The target is a PIN domain-containing protein from Pyrobaculum, or possibly one domain of it.

Target sequence: MTRGVVLGILDGELADVEREIVSGRLIPYISAVNLAEVEYVLRRRAGAEAASRVVDLLTKSRVFKVVDRLELHRAAAECKCKNAVAIGDCYAIALACLLGVKAYFRREVELERVVKRNRELEDVVYFI

Starting nanobody, numbered sequentially along the chain: QVQLVESGGGLVQAGASLRLSCAASGSTSSGFVQIMGWYRQAPGKQRELVAAIIIADGTTNYADSVKGRFTISRDRAKNMVYLQMNSLKPEDTAVYYCNFLRILFGLIDSSWGQGTQVTVSS

Predicted starting complex, target first:
């Protein structure tokens, strides 16, 4: 079974997700937009050179698969219009829907409220 | 969860030195990359990066305003990060916050300390 791992903030359950990925039981996916968000966070924290090096290592390692398709952009736009959810989170949710997998997020009060109000999101969003 | 405790702040005269410490506890080894750093916030200003270090390889990044004066270092065994601040200036006055950032497969986790005050008098 293939499961997606997308942009989020992790709390104490990270070790379970790491174990599943290392074992090969979980194959993480990320949208190209969410990968860009990873890079800009790294640029702000560690500088451009270090950020580029880390992102290159992530992508060349084949630890995760990068997705950039027109239907994903359309689905993310629809998610944004329907929900009070940041566009980056919409990309993660849309990707999970497209692939038939879960979008993994850290528990966060505002996102949890939105997910509880929308059954489509409840089926796709997994809080860790 | 990662908890961060800063120490080492205080009131000093311009030209003096201070060393800030940040102790990290909790699940500090998880993630593809872990970055610790120091940010500061002066009254009425936004929080800005001062220095950061990639824990695994020691790669450092400094704000232009502190290059040559401040040095970030880490002790991996103790889960400690330090900021040696030399040649302090009044414009270095701020609350200094420790930050822990980790990234795993596009998942971003960030934790902040409560801050320690540094005041530099002229």
């Amino acid at each position: 079974m293939t499961r997606g791992v997308v942009l989020g903030i992790l709390d104490g359950e990270l070790a379970d997700v790491e174990r599943e990925i290392v074992s090969g039981r979980l194959i993480p996916y990320i949208s190209a937009v969410n990968l860009a968000e990873v890079e800009y966070v790294l640029r702000r924290r560690a500088g451009a050179e270090a950020a580029s090096r880390v992102v290159d290592l992530l992508t060349k390692s084949r630890v995760f698969k990068v997705v950039d398709r027109l239907e994903l952009h359309r689905a993310a736009a629809e998610c944004k219009c329907k929900n009070a959810v940041a566009i980056g989170d919409c990309y993660a949710i849309a990707l999970a829907c497209l692939l038939g997998v879960k979008a993994y997020f850290r528990r966060e009060v505002e996102l949890e409220r939105v997910v509880k109000r929308n059954r489509e999101l409840e089926d796709v969003v997994y809080f860790i | 969860q990662v908890q961060l405790v800063e120490s080492g702040g205080g009131l000093v005269q311009a030209g003096a030195s201070l060393r800030l410490s940040c102790a990290a506890s909790g699940s500090t080894s998880s993630g593809f990359v872990q970055i610790m750093g120091w940010y500061r916030q002066a009254p009425g200003k936004q929080r800005e990066l001062v220095a950061a270090i990639i824990i695994a390889d020691g790669t450092t990044n400094y704000a232009d305003s502190v290059k040559g004066r401040f040095t970030i270092s880490r002790d991996r065994a103790k889960n400690m990060v330090y900021l040696q601040m030399n040649s302090l200036k009044p414009e270095d006055t701020a609350v200094y916050y420790c930050n822990f950032l980790r990234i795993l497969f596009g998942l971003i986790d960030s934790s902040w300390g409560q801050g320690t005050q540094v005041t530099v008098s002229s």

All structures and binding outcomes here are computed predictions, and none comes from a laboratory measurement.

The first candidate, N99F/L101P, is predicted to bind far worse than the starting nanobody. Both positions lie in CDR3, where N99 hydrogen-bonds to the target's R45 and L101 rests against the target's V41 and R45. Phenylalanine cannot make that hydrogen bond, and proline restricts the backbone, so either could be responsible. The candidate has no reliable modelled placement, and the starting design remains the current lead.

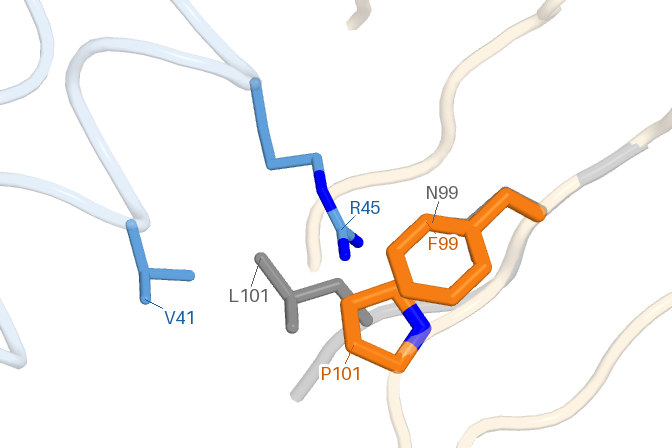
N99F/L101P overlaid on the earlier pose near V41 and R45, with old side chains in gray, new ones in orange and target residues in blue. Here and below, any dashes link polar atoms that lie close in one sampled model; the text follows the consensus of the predictions, so the two can differ.

S30T/L107V also comes out behind in the prediction. S30, in CDR1, only grazes the target's E18, whereas L107, in CDR3, lies among the target's hydrophobic V5, L7 and L10. The shorter valine may not reach that patch, though the new binding geometry is too uncertain to tell.

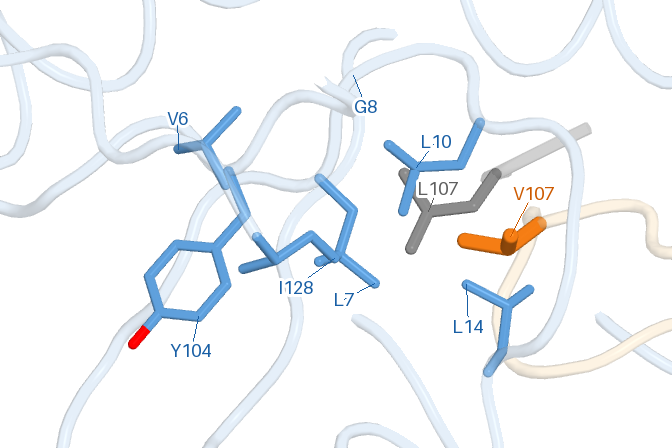
L107V beside target residues including V6, L7 and L10.

With T59W/L101Q, the nanobody is predicted to bind much worse. Tryptophan replaces the small CDR2 hydroxyl side chain that hydrogen-bonds to the target's R53, while glutamine puts a polar amide where leucine covered the target's V41 and R45. Both are plausible costs, but no trustworthy complex emerges to separate them.

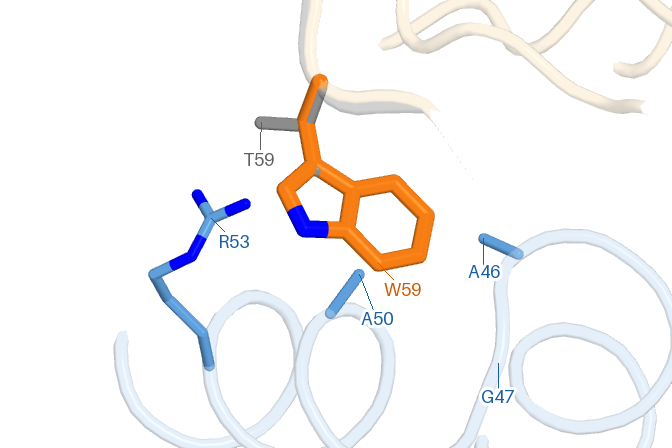
T59W laid onto the earlier pose near the target's A46, G47, A50 and R53.

The pair T28I/L107R is predicted to be harmful. T28, in CDR1, has no consistent contact with the target, so suspicion falls on position 107, where a charged arginine would suit the target's V5, L7 and L10 poorly. This is an inference from the old contacts, as the candidate's position on the target is unresolved.

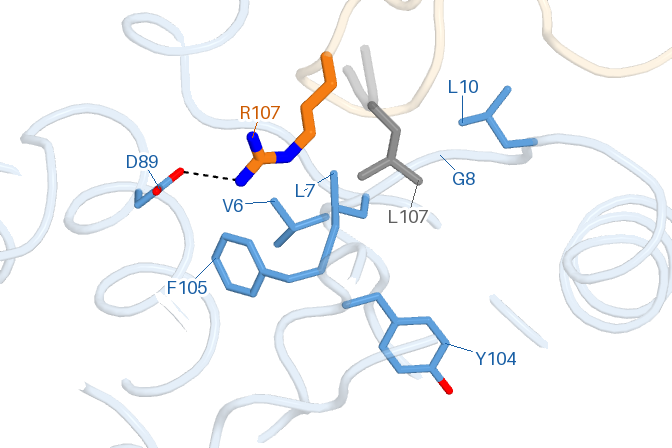
L107R with nearby target residues, including L7, L10, D89 and Y104.

I103L/F105N falls far behind in the prediction. In the current lead's CDR3, I103 sits against the target's V38 and L42, and F105 spreads over the target's I21, P28, V63 and F64. Leucine preserves hydrophobic character, but asparagine offers a small polar group to an oily surface, making it the likelier liability. No dependable structure is available to check this.

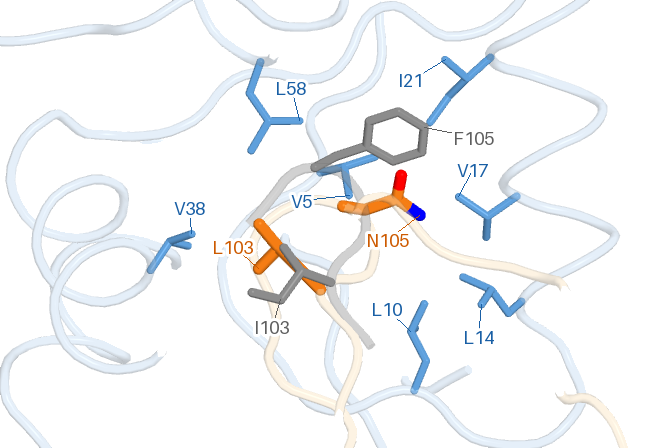
I103L/F105N superimposed on the earlier pose, with target residues including L14, I21, V38 and L58.

G31L/I103L is predicted to bind worse. G31, in CDR1, hydrogen-bonds through its backbone to the target's E18, and leucine could crowd that spot or limit the loop's flexibility. The change at 103 could also alter the fit against the target's V38 and L42. With the placement unsettled, neither can be singled out.

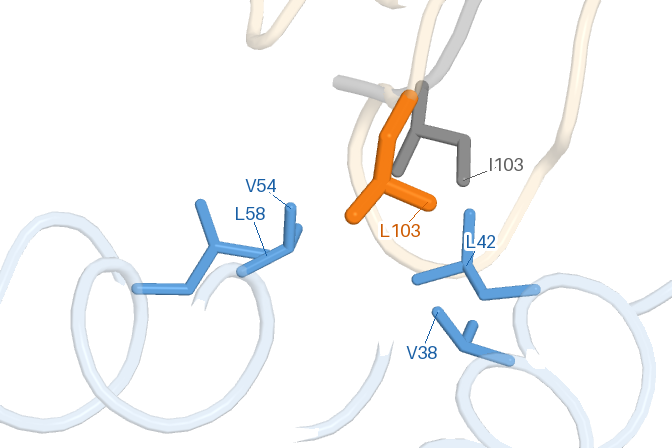
I103L among the target's V38, L42, V54 and L58.

The CDR3 pair I108F/S110E is predicted to bind better and becomes the current lead. F108 keeps isoleucine's contacts with the target's V38 and V41 while offering a broader hydrophobic face. S110 hardly reached the target's R45, but the longer, negatively charged E110 forms a salt bridge with it. The unchanged binder residue D109 also gains a salt bridge, to the target's R106. Better surface coverage and charge pairing may both contribute.

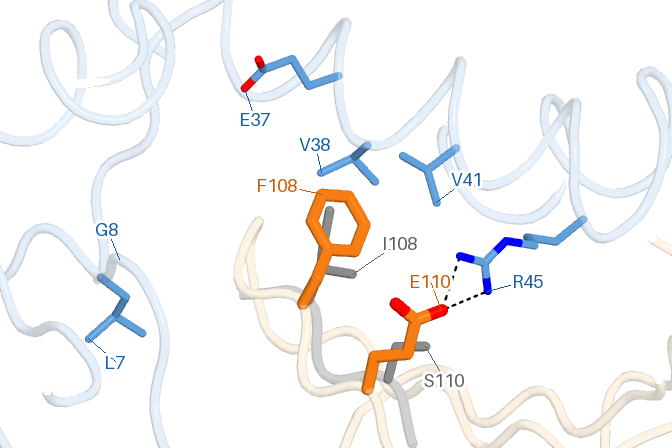
I108F/S110E near target residues including E37, V38, V41 and R45.

Added to this lead, T59R/I103L is predicted to be harmless but no real help, so it is not kept. R59 trades a hydrogen bond to the target's R53 for a salt bridge with the target's E49, yet lies against R53, placing like charges together. L103 keeps the target's V38 and exchanges L42 for L58. The binder's F105 moves from the target's P28 and V63 toward V17 and E18, and N99 loses its bond to the target's R45. Gains and losses seem to cancel. Leucine can thus be accommodated at 103 here, hinting that its partner mutations caused the earlier setbacks.

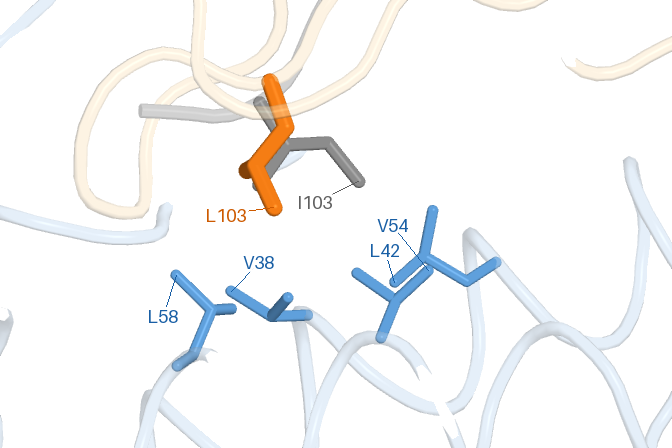
I103L with the target's V38, L42, V54 and L58 around it.

F32M/N61E is predicted to be very harmful. In CDR1, position 32 loses its ring and switches from the target's L58 to V63. In CDR2, N61 had hydrogen-bonded to the backbone of the target's R45 and nestled against R45 and A46. E61 instead touches the target's G47 and bonds to the backbone of E49, bringing two negative charges close. The nanobody shifts, losing the hydrogen bonds from framework residue Y39 to the target's R45 and from T59 to the target's R53. Repulsion may help drive this rearrangement.

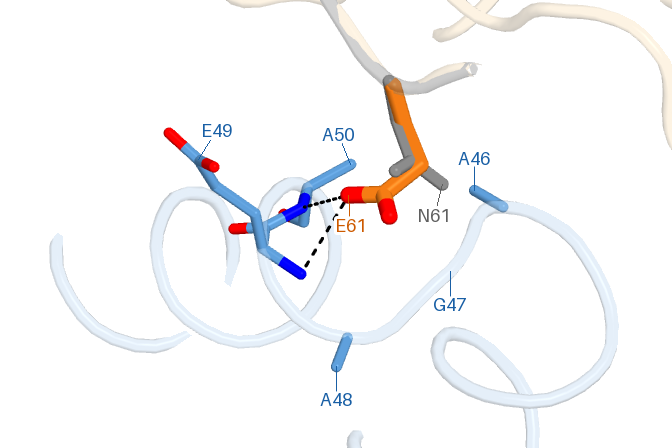
N61E near target residues A46 to A50, with the old binder laid onto the new pose.

For L107E/F108I, the prediction is much worse binding. Glutamate introduces a charge where L107 now meets the target's L7 and G8, and isoleucine withdraws the aromatic ring from the target's V38 and V41. Both reduce the hydrophobic surface on CDR3, a possible explanation that the poorly defined complex cannot confirm.

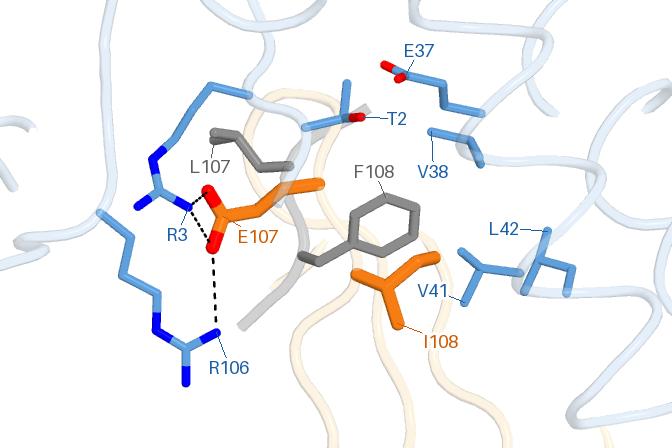
L107E/F108I with target residues including V38, V41, L42 and R106.

L104F/F105V comes out ahead in the prediction and is carried forward as the current lead. In CDR3, L104 touched only the target's E18, whereas F104 reaches V6, L14, V17, E18 and I21. The smaller V105 gives up the target's L7, I21 and V63, retains P28 and F64, and adds V6 and I30. The ring effectively moves one position along the loop. The two mutations may complement each other, with valine making room while staying hydrophobic, unlike the earlier asparagine.

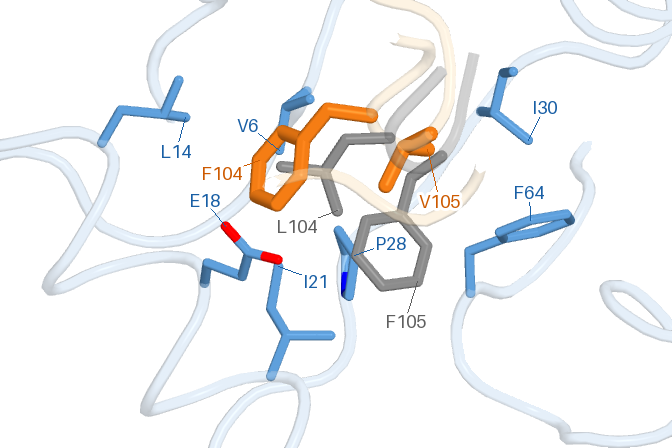
L104F/F105V against target residues including L14, E18, I21, P28, I30 and F64.

F104I/L107G is predicted to bind far worse than this lead. I104 retains only the target's E18 from the broad patch that phenylalanine covered. L107, which had come to lie against the target's R106 and I128, loses its side chain, although glycine makes a backbone hydrogen bond with the target's G8. The binder also changes position, and its I35, I54 and N61 lose contacts with the target's R45 and A46. The new contacts apparently cannot repay these losses.

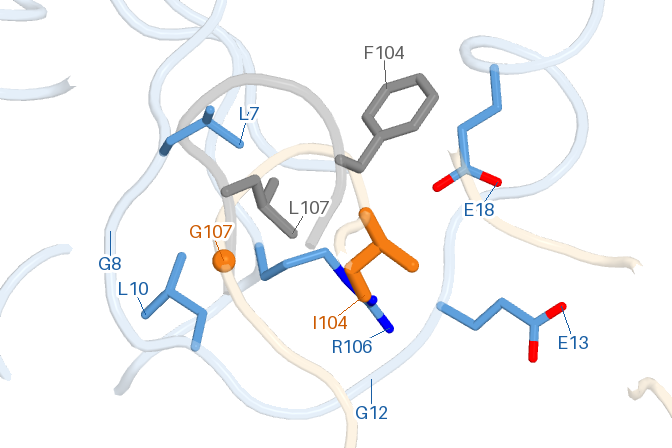
F104I/L107G near target residues including L7, G8, E18 and R106.

L101Y/F108L trails by a wide margin in the prediction. Tyrosine may be too bulky where L101 meets the target's R45, and leucine offers less surface than the ring lying against the target's R3, V38 and V41. Neither explanation is established, because the candidate cannot be placed reliably.

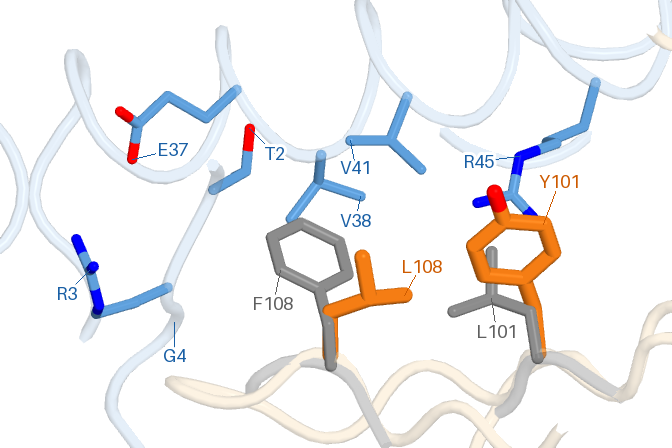
L101Y/F108L overlaid on the earlier pose near target residues including R3, V38, V41 and R45.

The combination F32L/N61H is predicted to be strongly harmful. F32 in the current lead spans the target's E18, I21, L58 and V63, but leucine keeps only L58 and V63. H61 touches the target's A46 and G47 and lacks asparagine's hydrogen bond to the R45 backbone. The binder's I35, Y39 and I54 also lose close contacts around the target's R45 and A46. Since the same two positions changed together before, their individual costs remain unknown.

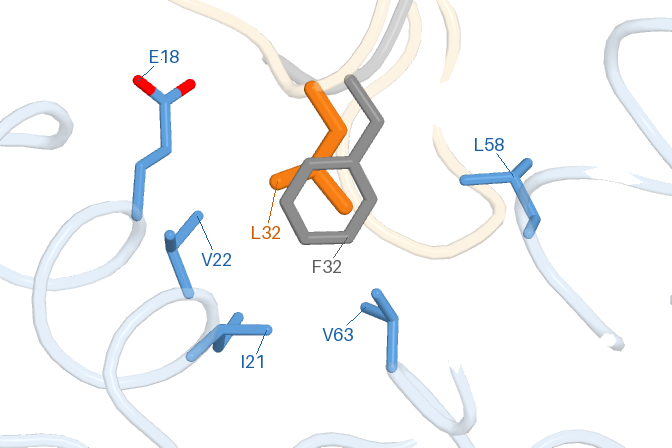
F32L beside the target's E18, I21, V22, L58 and V63.

G31Y/V33F, in CDR1, is predicted to bind worse. Y31 preserves the backbone hydrogen bond to the target's E18 and adds side-chain contact with E18 and V22. F33 settles against the target's V54, L57 and L58, where valine made only light contact. Meanwhile, the binder's F32 loses the target's L58, and N61 no longer leans on the target's R45. The added bulk may displace neighbours, but the contacts do not clearly explain the decline.

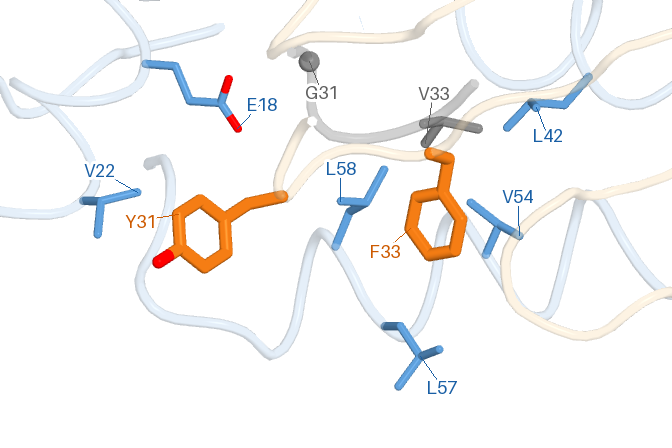
G31Y/V33F with target residues including E18, V22, V54, L57 and L58.

F32Y/Q34D is predicted to be helpful and becomes the current lead. Y32 hydrogen-bonds to the target's E18 and rests on V22, giving up phenylalanine's contacts with I21, L58 and V63. Position 34, also in CDR1, has no persistent target contact before or after. Nearby, the binder's G31 loses its bond to the target's E18, V33 gains the target's L58, and F104 moves from the target's L14 and V17 toward V22. Tyrosine's hydroxyl suits an acidic partner and is the more visible explanation, though an indirect effect of D34 cannot be excluded.

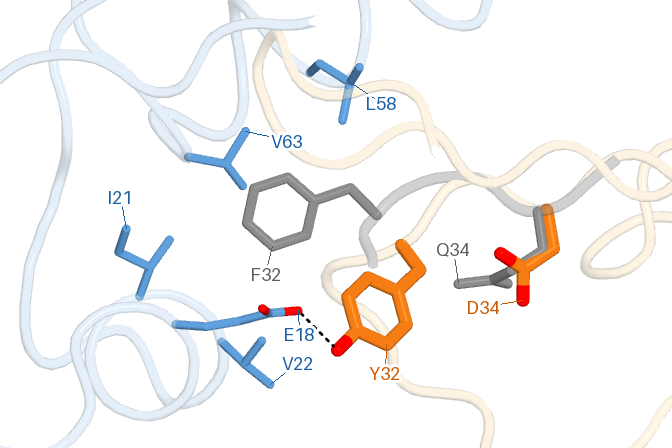
F32Y/Q34D with the target's E18, I21, V22, L58 and V63.

This lead is the best design overall. It carries F32Y/Q34D/L104F/F105V/I108F/S110E, has a confidently modelled interface, and is predicted to bind far better than the starting nanobody.

Final sequence: QVQLVESGGGLVQAGASLRLSCAASGSTSSGYVDIMGWYRQAPGKQRELVAAIIIADGTTNYADSVKGRFTISRDRAKNMVYLQMNSLKPEDTAVYYCNFLRIFVGLFDESWGQGTQVTVSS

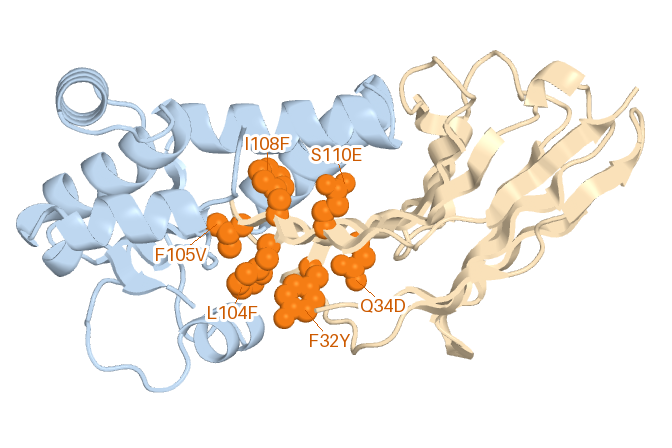
The final complex, with the target in pale blue, the binder in pale orange and side chains that differ from the start as orange spheres.

For this target, the predictions favor a hydrophobic CDR3 with well-matched polar contacts around it. The binder's I103 and F108 cover the target's V38, V41 and L42, F104 lies along the helix bearing E18, I21 and V22, and the compact V105 fits against the target's P28, I30 and F64. Leucine is preferred at binder positions 101 and 107, where every candidate with a replacement is predicted to bind worse, although always with a second mutation present.

The target's R45 is the polar hub, met by hydrogen bonds from the binder's Y39, N61 and N99 and a salt bridge from E110. The predictions also favor acidic side chains at binder positions 57 and 109, facing the target's R53 and R106, a hydrogen-bonding T59 beside R53, and tyrosine at 32 for the target's E18. They argue against charged or polar side chains on the hydrophobic tip of CDR3, removing the rings at 32, 104 or 108, replacing N61 with an acid near the target's E49, and enlarging 31 and 33 together, even though that adds contacts.